# Mutating a minibinder against Cas4

The target was the CRISPR-associated exonuclease Cas4 from Sulfolobaceae.

Target sequence: MVSVTDLKDYTLCKAIPWIRNKLGWREPITNSQKIARGVNLKDVVSDLPEPKYYEVHLRDKDSGLNGIVDVLTEDSVIEVKAFHRRFYEHFRIQLLAYAYLAEKNGFRIRNSILMMNKEKKLNIEIRKEHIEYIGTVVNKLAESLEDDSPPIVNPSPILCKACQYRLVCPVSVLL

Starting binder sequence: NEEVERKIKKVKKVHYKLYFAAVKYIDRIIEAKGLSDEEAERLFRRMRRVMLRNLRELIEMVREGLLPRGF

Here is the predicted structure of the unmutated complex.
Amino acid sequence: MVSVTDLKDYTLCKAIPWIRNKLGWREPITNSQKIARGVNLKDVVSDLPEPKYYEVHLRDKDSGLNGIVDVLTEDSVIEVKAFHRRFYEHFRIQLLAYAYLAEKNGFRIRNSILMMNKEKKLNIEIRKEHIEYIGTVVNKLAESLEDDSPPIVNPSPILCKACQYRLVCPVSVLL
Amino acid sequence: NEEVERKIKKVKKVHYKLYFAAVKYIDRIIEAKGLSDEEAERLFRRMRRVMLRNLRELIEMVREGLLPRGF
């Protein structure tokens, strides 16, 4: 079983989802996640036309990728954040992964949207290449998690020194 | 402090798993690069040294309350 968060982290460093899943190094629920649980999704997207589905559980049976989409419309997946983030470009992989999941479940997604404080912060027009890219990456991630050996990575000494997984990373011990 | 001791036990359990993961990673590197016995021994010595340092640092962080609450 592979999460959208694992997929995002895989694009940063292949070792991170391996550490989380095979070593059992999991982060607790953050204050941001606690605040997000209080968000009224219906209020945020009240101006959008029906049908709207909320907190939609989606799964790709072939790869085992799964996720929960905040709002699913006829042609869009929408991620809603409770408060403003100073940097949000890193959400692009999550938005593509949700579109991928929706398409694997029979939806045709034209847009993936990130909303903060009722404002659209990102709007990605979904293309076939996006779906193919996610499919390729998720298969590689799933394969790596079946392996009892850590994946071979090309570490950066500077980035690895600052990595939050540094002290529990089987790769960084060699730097 | 019971919570601190609980977190230290969890850290040690993860560190134990990390040791075997690092051994498997080094074996993979040895095979991929065709390392000599001397080169491989240097990697294992470095791995052991760094892992002991990292364990001490993790335990210190727990005692100072720097790790996430749910750990």

All structures and binding outcomes here were predicted by computer, and none was measured.

## Along the binder's first helix

The first variant changed A to K at position 21, where the binder's alanine sat against W18 and P170 of the target. It scored below the starting design, which remained the reference. The lysine kept W18, reached the target's L23 and formed a salt bridge with its D148, as did the binder's K24, but the P170 contact was lost. A close fit against the proline was probably worth more than the added charge pairs.

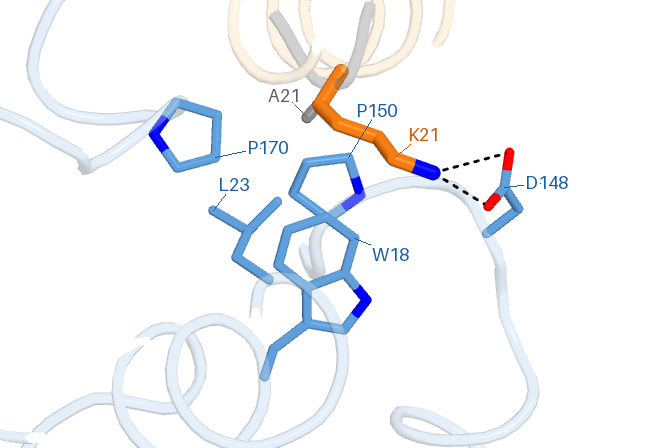
A to K at position 21, with the old side chain in gray, the new one in orange, and target residues W18, L23, D148, P150 and P170 in blue. Only one of the repeated predictions is pictured each time, with dashes for its possible hydrogen bonds; the discussion ignores those that don't recur across predictions.

Next came K to R at position 10, whose lysine had no lasting contact with the target. Predicted binding was essentially unchanged, and the mutation was not kept. The arginine only grazed the target's G24, as might be expected of a conservative swap at the rim.

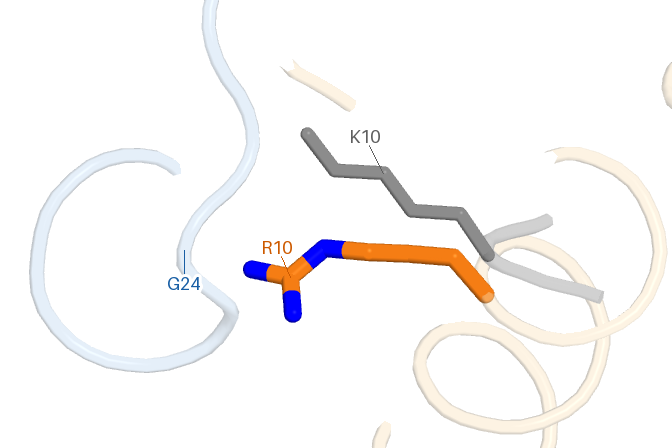
K to R at position 10, beside the target's G24.

L to A at position 18 trimmed a leucine that lay across the target's V168, C169 and P170. This was predicted to stabilize the complex, and the variant became the reference. The alanine touched only V168, while the binder's A21 gained a contact with the target's P150. Removing bulk may have let the helix settle more closely against these loops.

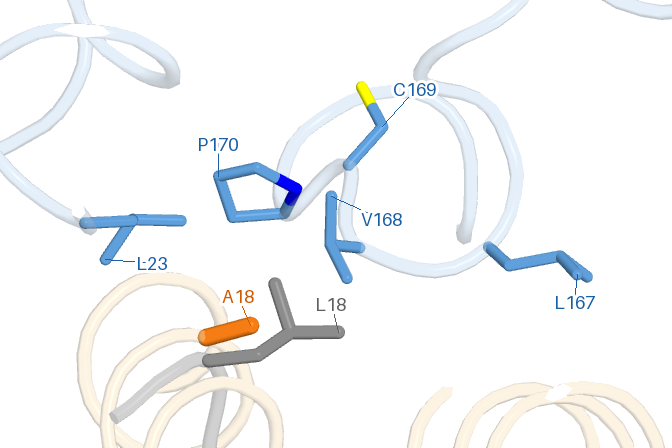
L to A at position 18, with target residues V168, C169 and P170.

## Around the target's L167, D147 and C terminus

With A18 in place, a variant combined E to Q at position 57, L to I at position 58 and L to A at position 67. In the binder's second helix, E57 had formed a salt bridge with the target's R166 and leaned on its L167, while L58 touched the target's W25 and L167. The binder's L67, in a loop, had no steady partner. The combination came out behind in the prediction. Both new helix residues still met L167, but the salt bridge and the contact from position 58 to W25 were gone, and either loss could have been responsible.

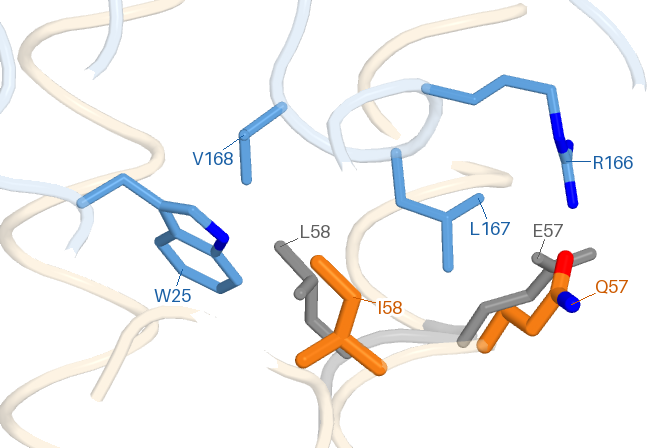
L to I at position 58 and E to Q at position 57, with target residues W25, R166 and L167.

R to P at position 69 replaced a loop arginine that made no consistent target contact. The variant scored level with the reference and was set aside. Proline found no partner either, and the loop apparently tolerated its stiffer backbone.

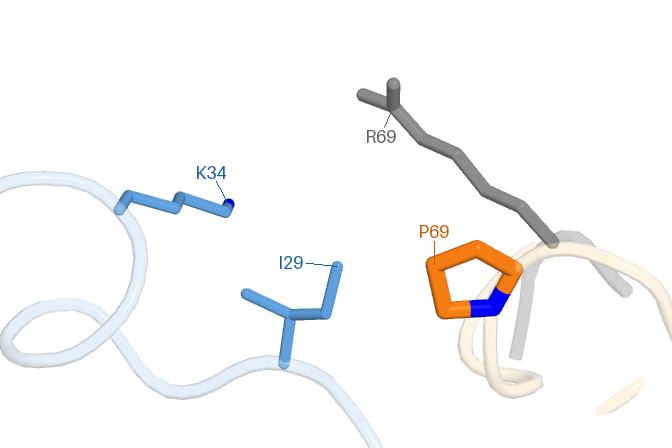
R to P at position 69, with the target's I29 and K34.

Another variant carried R to H at position 28, L to M at position 58 and L to K at position 66. The binder's R28 had paired with the target's D147, hydrogen bonded to the P150 backbone and rested on I152. Its L58 lay against the target's W25 and L167, and its L66 had no steady contact. Together the mutations were predicted to impair binding. Histidine made only a hydrogen bond to the target's S149, methionine traded W25 for V168, and lysine stayed unengaged. The shorter, largely neutral histidine was a plausible cause, though it was not tested alone.

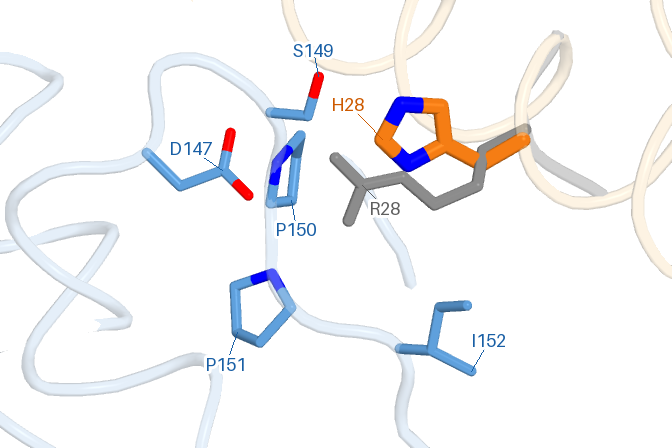
R to H at position 28, with target residues D147, S149, P150 and I152.

K to Q at position 17 was then tried with R to N at position 46 and L to F at position 58. The lysine had brushed the target's L23, the arginine had lain along its L174 and L175 while hydrogen bonding to the L175 backbone, and the leucine had touched its W25 and L167. This variant scored below the reference. Glutamine still brushed L23, and phenylalanine added V168 to the leucine's partners. Asparagine bonded to the target's V173 backbone but left both terminal leucines, so lost packing there may have contributed, as may crowding by the new ring.

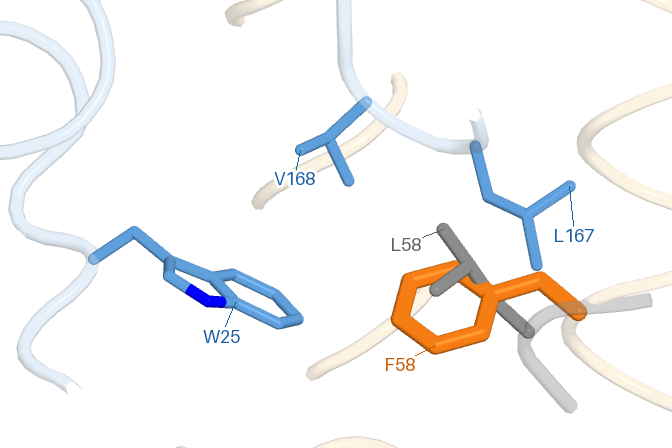
L to F at position 58, with target residues W25, L167 and V168.

R to K at position 46 changed only that arginine on the target's L174 and L175. The prediction hardly moved, so arginine stayed. Lysine hydrogen bonded to the backbone of both leucines and still rested on L174, suggesting that either long, positive side chain could serve the target's C terminus.

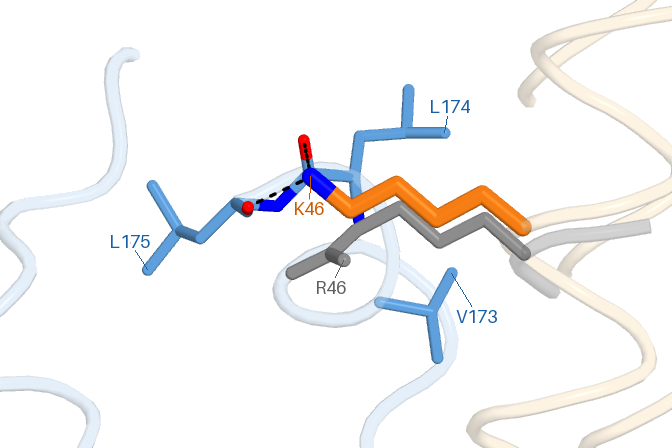
R to K at position 46, with target residues V173, L174 and L175.

The next variant joined K to W at position 17, R to N at position 28 and L to I at position 58. On the target, the lysine had grazed L23, the arginine had held D147, P150 and I152, and the leucine had met W25 and L167. The set was predicted to destabilize the complex severely. Tryptophan made no more of L23 than lysine had, asparagine merely skimmed the target's S149, and isoleucine kept only L167. Contacts were thus lost on both helices with little in return, which probably explained the size of the drop.

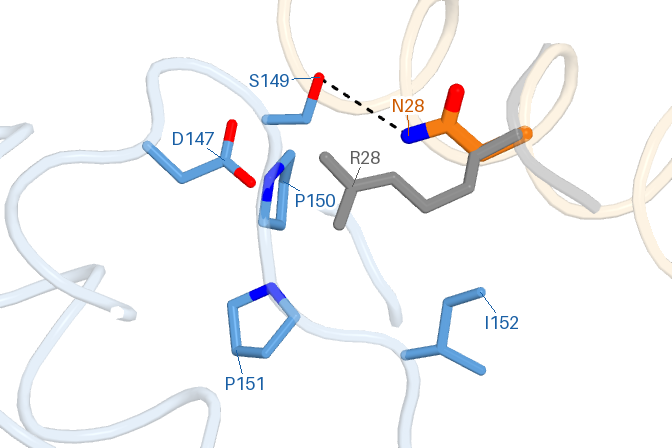
R to N at position 28, with target residues D147, S149, P150 and I152.

## The target's prolines and W25

A to I at position 21 came with I to V at position 29 and E to N at position 57. The alanine had nestled among the target's W18, P150 and P170, the isoleucine had lightly touched its L174, and the glutamate had engaged its R166 and L167. The variant came out far behind in the prediction. The binder's I21 kept the alanine's partners, but V29 lost contact and N57 only grazed L167. Elsewhere, the binder's A18, Y25 and R28 lost their respective links to V168, P150 and D147. The branched residue at position 21 may have propped the helix away, compounding the loss of the R166 salt bridge.

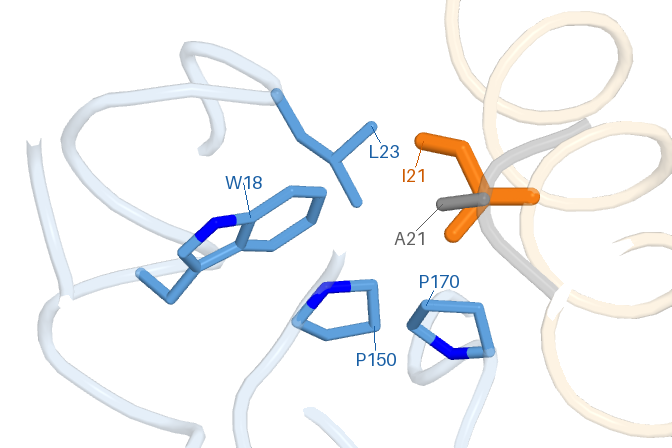
A to I at position 21, with target residues W18, P150 and P170.

F to L at position 71 altered the binder's terminal residue, which lay against the target's W25. Predicted binding stayed about the same, and the reference stood. Leucine also rested on W25, so an aromatic ring seemed unnecessary.

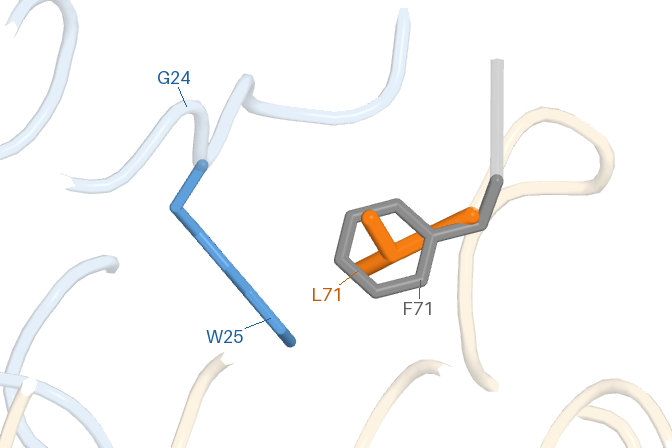
F to L at position 71, with the target's G24 and W25.

A further variant made K to Y at position 24, Y to V at position 25 and E to W at position 57. The binder's Y25 had sat among the target's P150, P151, I152, V171 and L174, hydrogen bonding to the V153 backbone. The lysine had touched the target's S149, and the glutamate its R166 and L167. This scored far below the reference. None of the new residues held a steady contact, and the binder shifted, its I26 leaving L174 and its R28 releasing D147 and the P150 backbone. Removal of the enclosed tyrosine was a likely contributor, although the mutations could not be separated.

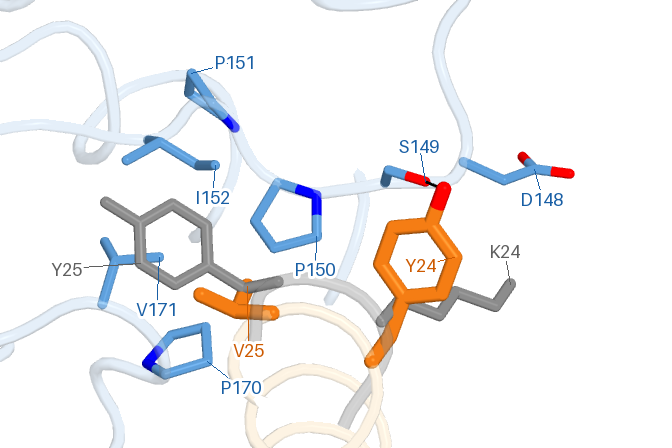
Y to V at position 25 and K to Y at position 24, with target residues S149, P150, I152 and V171.

V to I at position 14 was combined with R to P at position 69 and F to L at position 71. The valine had touched the target's W25 and V168, the phenylalanine W25, and the arginine nothing consistently. The prediction was a draw, and nothing was carried forward. Isoleucine kept only W25, proline now met that tryptophan too, and leucine just brushed the target's R26. These small exchanges may have cancelled out.

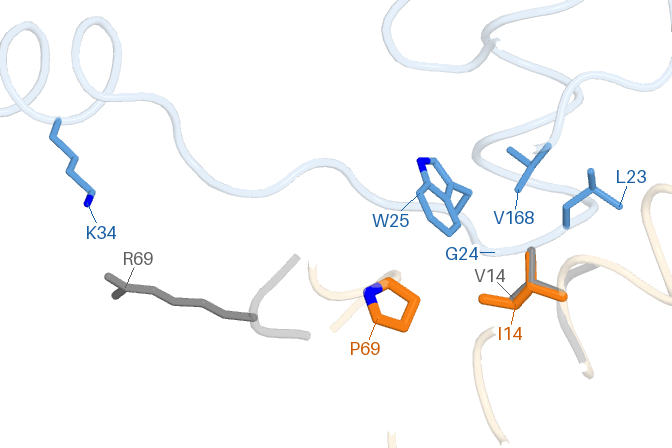
V to I at position 14 and R to P at position 69, with target residues W25, K34 and V168.

Then came Y to D at position 25, L to E at position 43 and E to L at position 57. The tyrosine had filled the space between the target's P150 loop and L174, the leucine had also touched L174, and the glutamate had met the target's R166 and L167. Binding was predicted to be greatly impaired. The binder could not be placed reliably, so no new contacts could be read. Putting carboxylates against nonpolar surface while removing a salt bridge partner was presumably too disruptive.

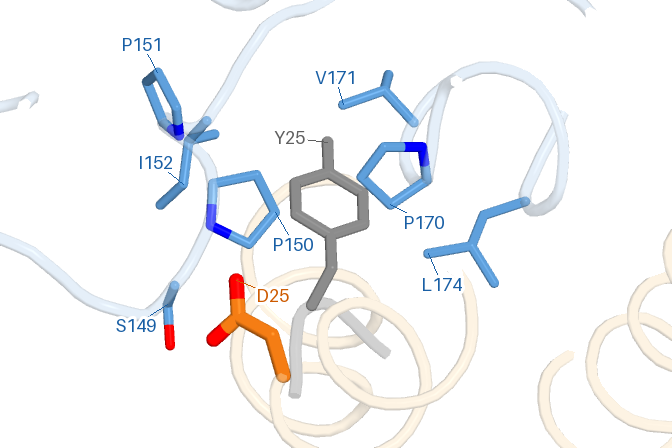
Y to D at position 25 in the triple variant, with target residues P150, I152, V171 and L174.

V to I at position 14 and F to L at position 71 returned, now with L to F at position 55. The valine and terminal phenylalanine had shared the target's W25, the valine also reaching V168, while the binder's L55 had no steady contact. The variant scored on a par with the reference, which was retained. Isoleucine kept both partners, neither F55 nor L71 engaged the target, and the binder's A18 slipped off V168. The lost contacts seemed to matter little.

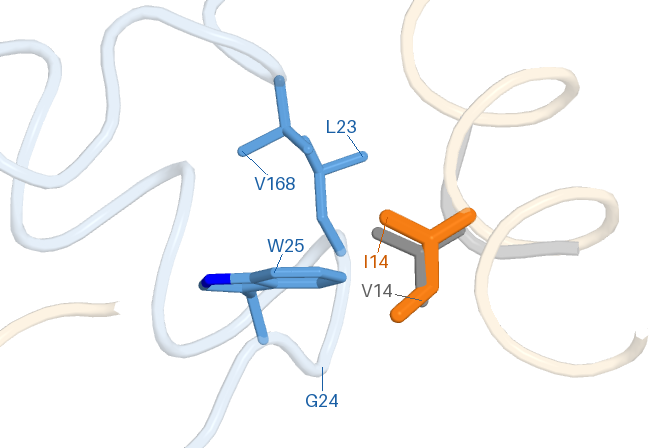
V to I at position 14, with target residues L23, W25 and V168.

Y to D at position 25 was also made alone, removing the ring that spanned the target's P150, P151, I152, V171 and L174, along with its bond to V153. It was predicted to destabilize the complex strongly. Aspartate touched only P150, and the binder's I26 lost L174 while its R28 lost the D147 salt bridge. This mutation was therefore enough for a large loss, probably because a short, charged side chain could neither fill the nonpolar hollow nor keep its neighbors seated.

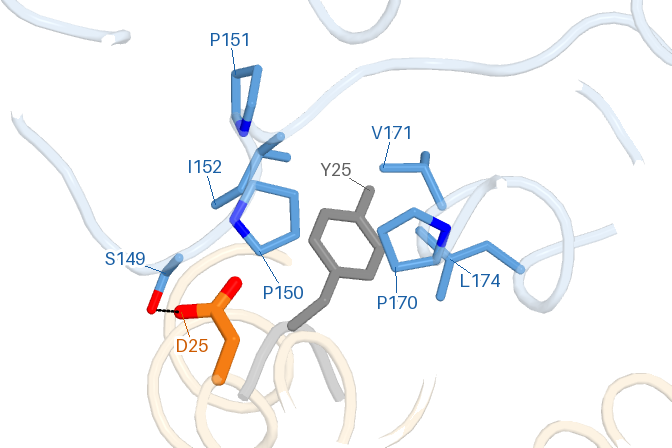
Y to D at position 25 alone, with target residues P150, I152, V171 and L174.

## Toward the turn between the binder's helices

I to T at position 26, R to K at position 28 and F to L at position 71 were tried together. On the target, the isoleucine had touched L174, the arginine D147, P150 and I152, and the phenylalanine W25. The variant came out ahead in the prediction and became the reference. Lysine preserved the arginine's interactions and added a hydrogen bond to the target's S149, and leucine stayed on W25. Threonine only grazed L174, but the binder's I29 and M47 closed onto it. Since the mutation at position 71 had been neutral alone, the new bond or the repacking was the likelier source of the gain, though neither was isolated.

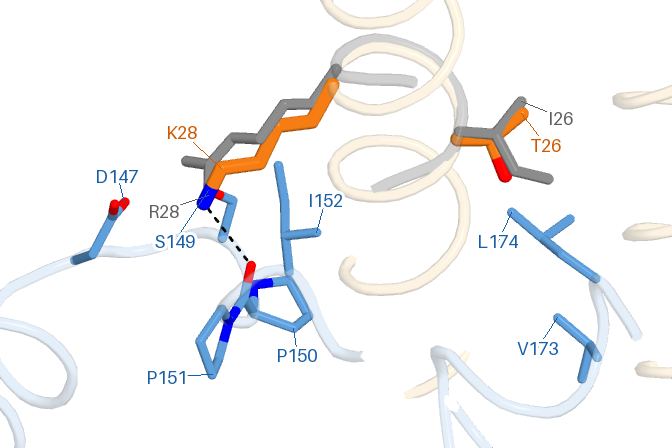
R to K at position 28 and I to T at position 26, with target residues D147, S149, P150, I152 and L174.

On that background, E to R at position 38 reversed the charge of a second-helix residue with no steady target contact. It made no appreciable difference to predicted binding and was not adopted. The arginine likewise found no partner, apparently lying too far from the target.

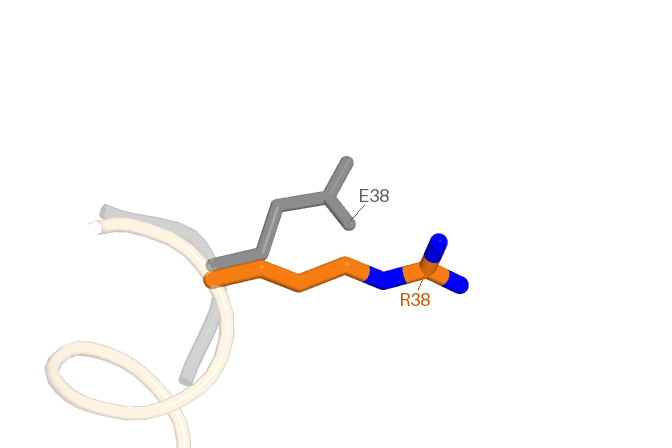
E to R at position 38, with no target residue near enough to draw.

## The interface as a whole

The best design carried L to A at position 18, I to T at position 26, R to K at position 28 and F to L at position 71. It scored far above the start, with a confidently predicted interface.

Final binder sequence: NEEVERKIKKVKKVHYKAYFAAVKYTDKIIEAKGLSDEEAERLFRRMRRVMLRNLRELIEMVREGLLPRGL

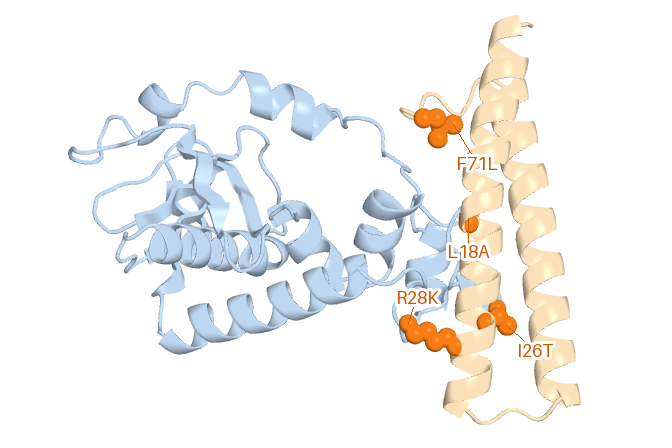
The final complex, with the target in pale blue, the binder in pale orange and side chains that differ from the start as orange spheres.

On the binder's first helix, the predictions favored tyrosine at position 25, lodged among the target's P150, I152, V171 and L174 and bonded to the V153 backbone. They also favored alanines at positions 18 and 21, close against the target's loops, and a long positive side chain at position 28 to reach its D147.

On the second helix, the favored design surrounded the target's V173 and L174 with nonpolar residues at positions 43, 47, 50 and 51, and either arginine or lysine suited position 46. Glutamate at position 57 paired with the target's R166, and leucine at position 58 bridged its W25 and L167, although these two were changed only alongside other mutations.

Binder positions 10, 14, 38, 55, 69 and 71 tolerated the replacements tried. The predictions argued against bulk at positions 18 and 21, a small or acidic residue at position 25 and, less directly, side chains at positions 28 and 57 that gave up their salt bridges.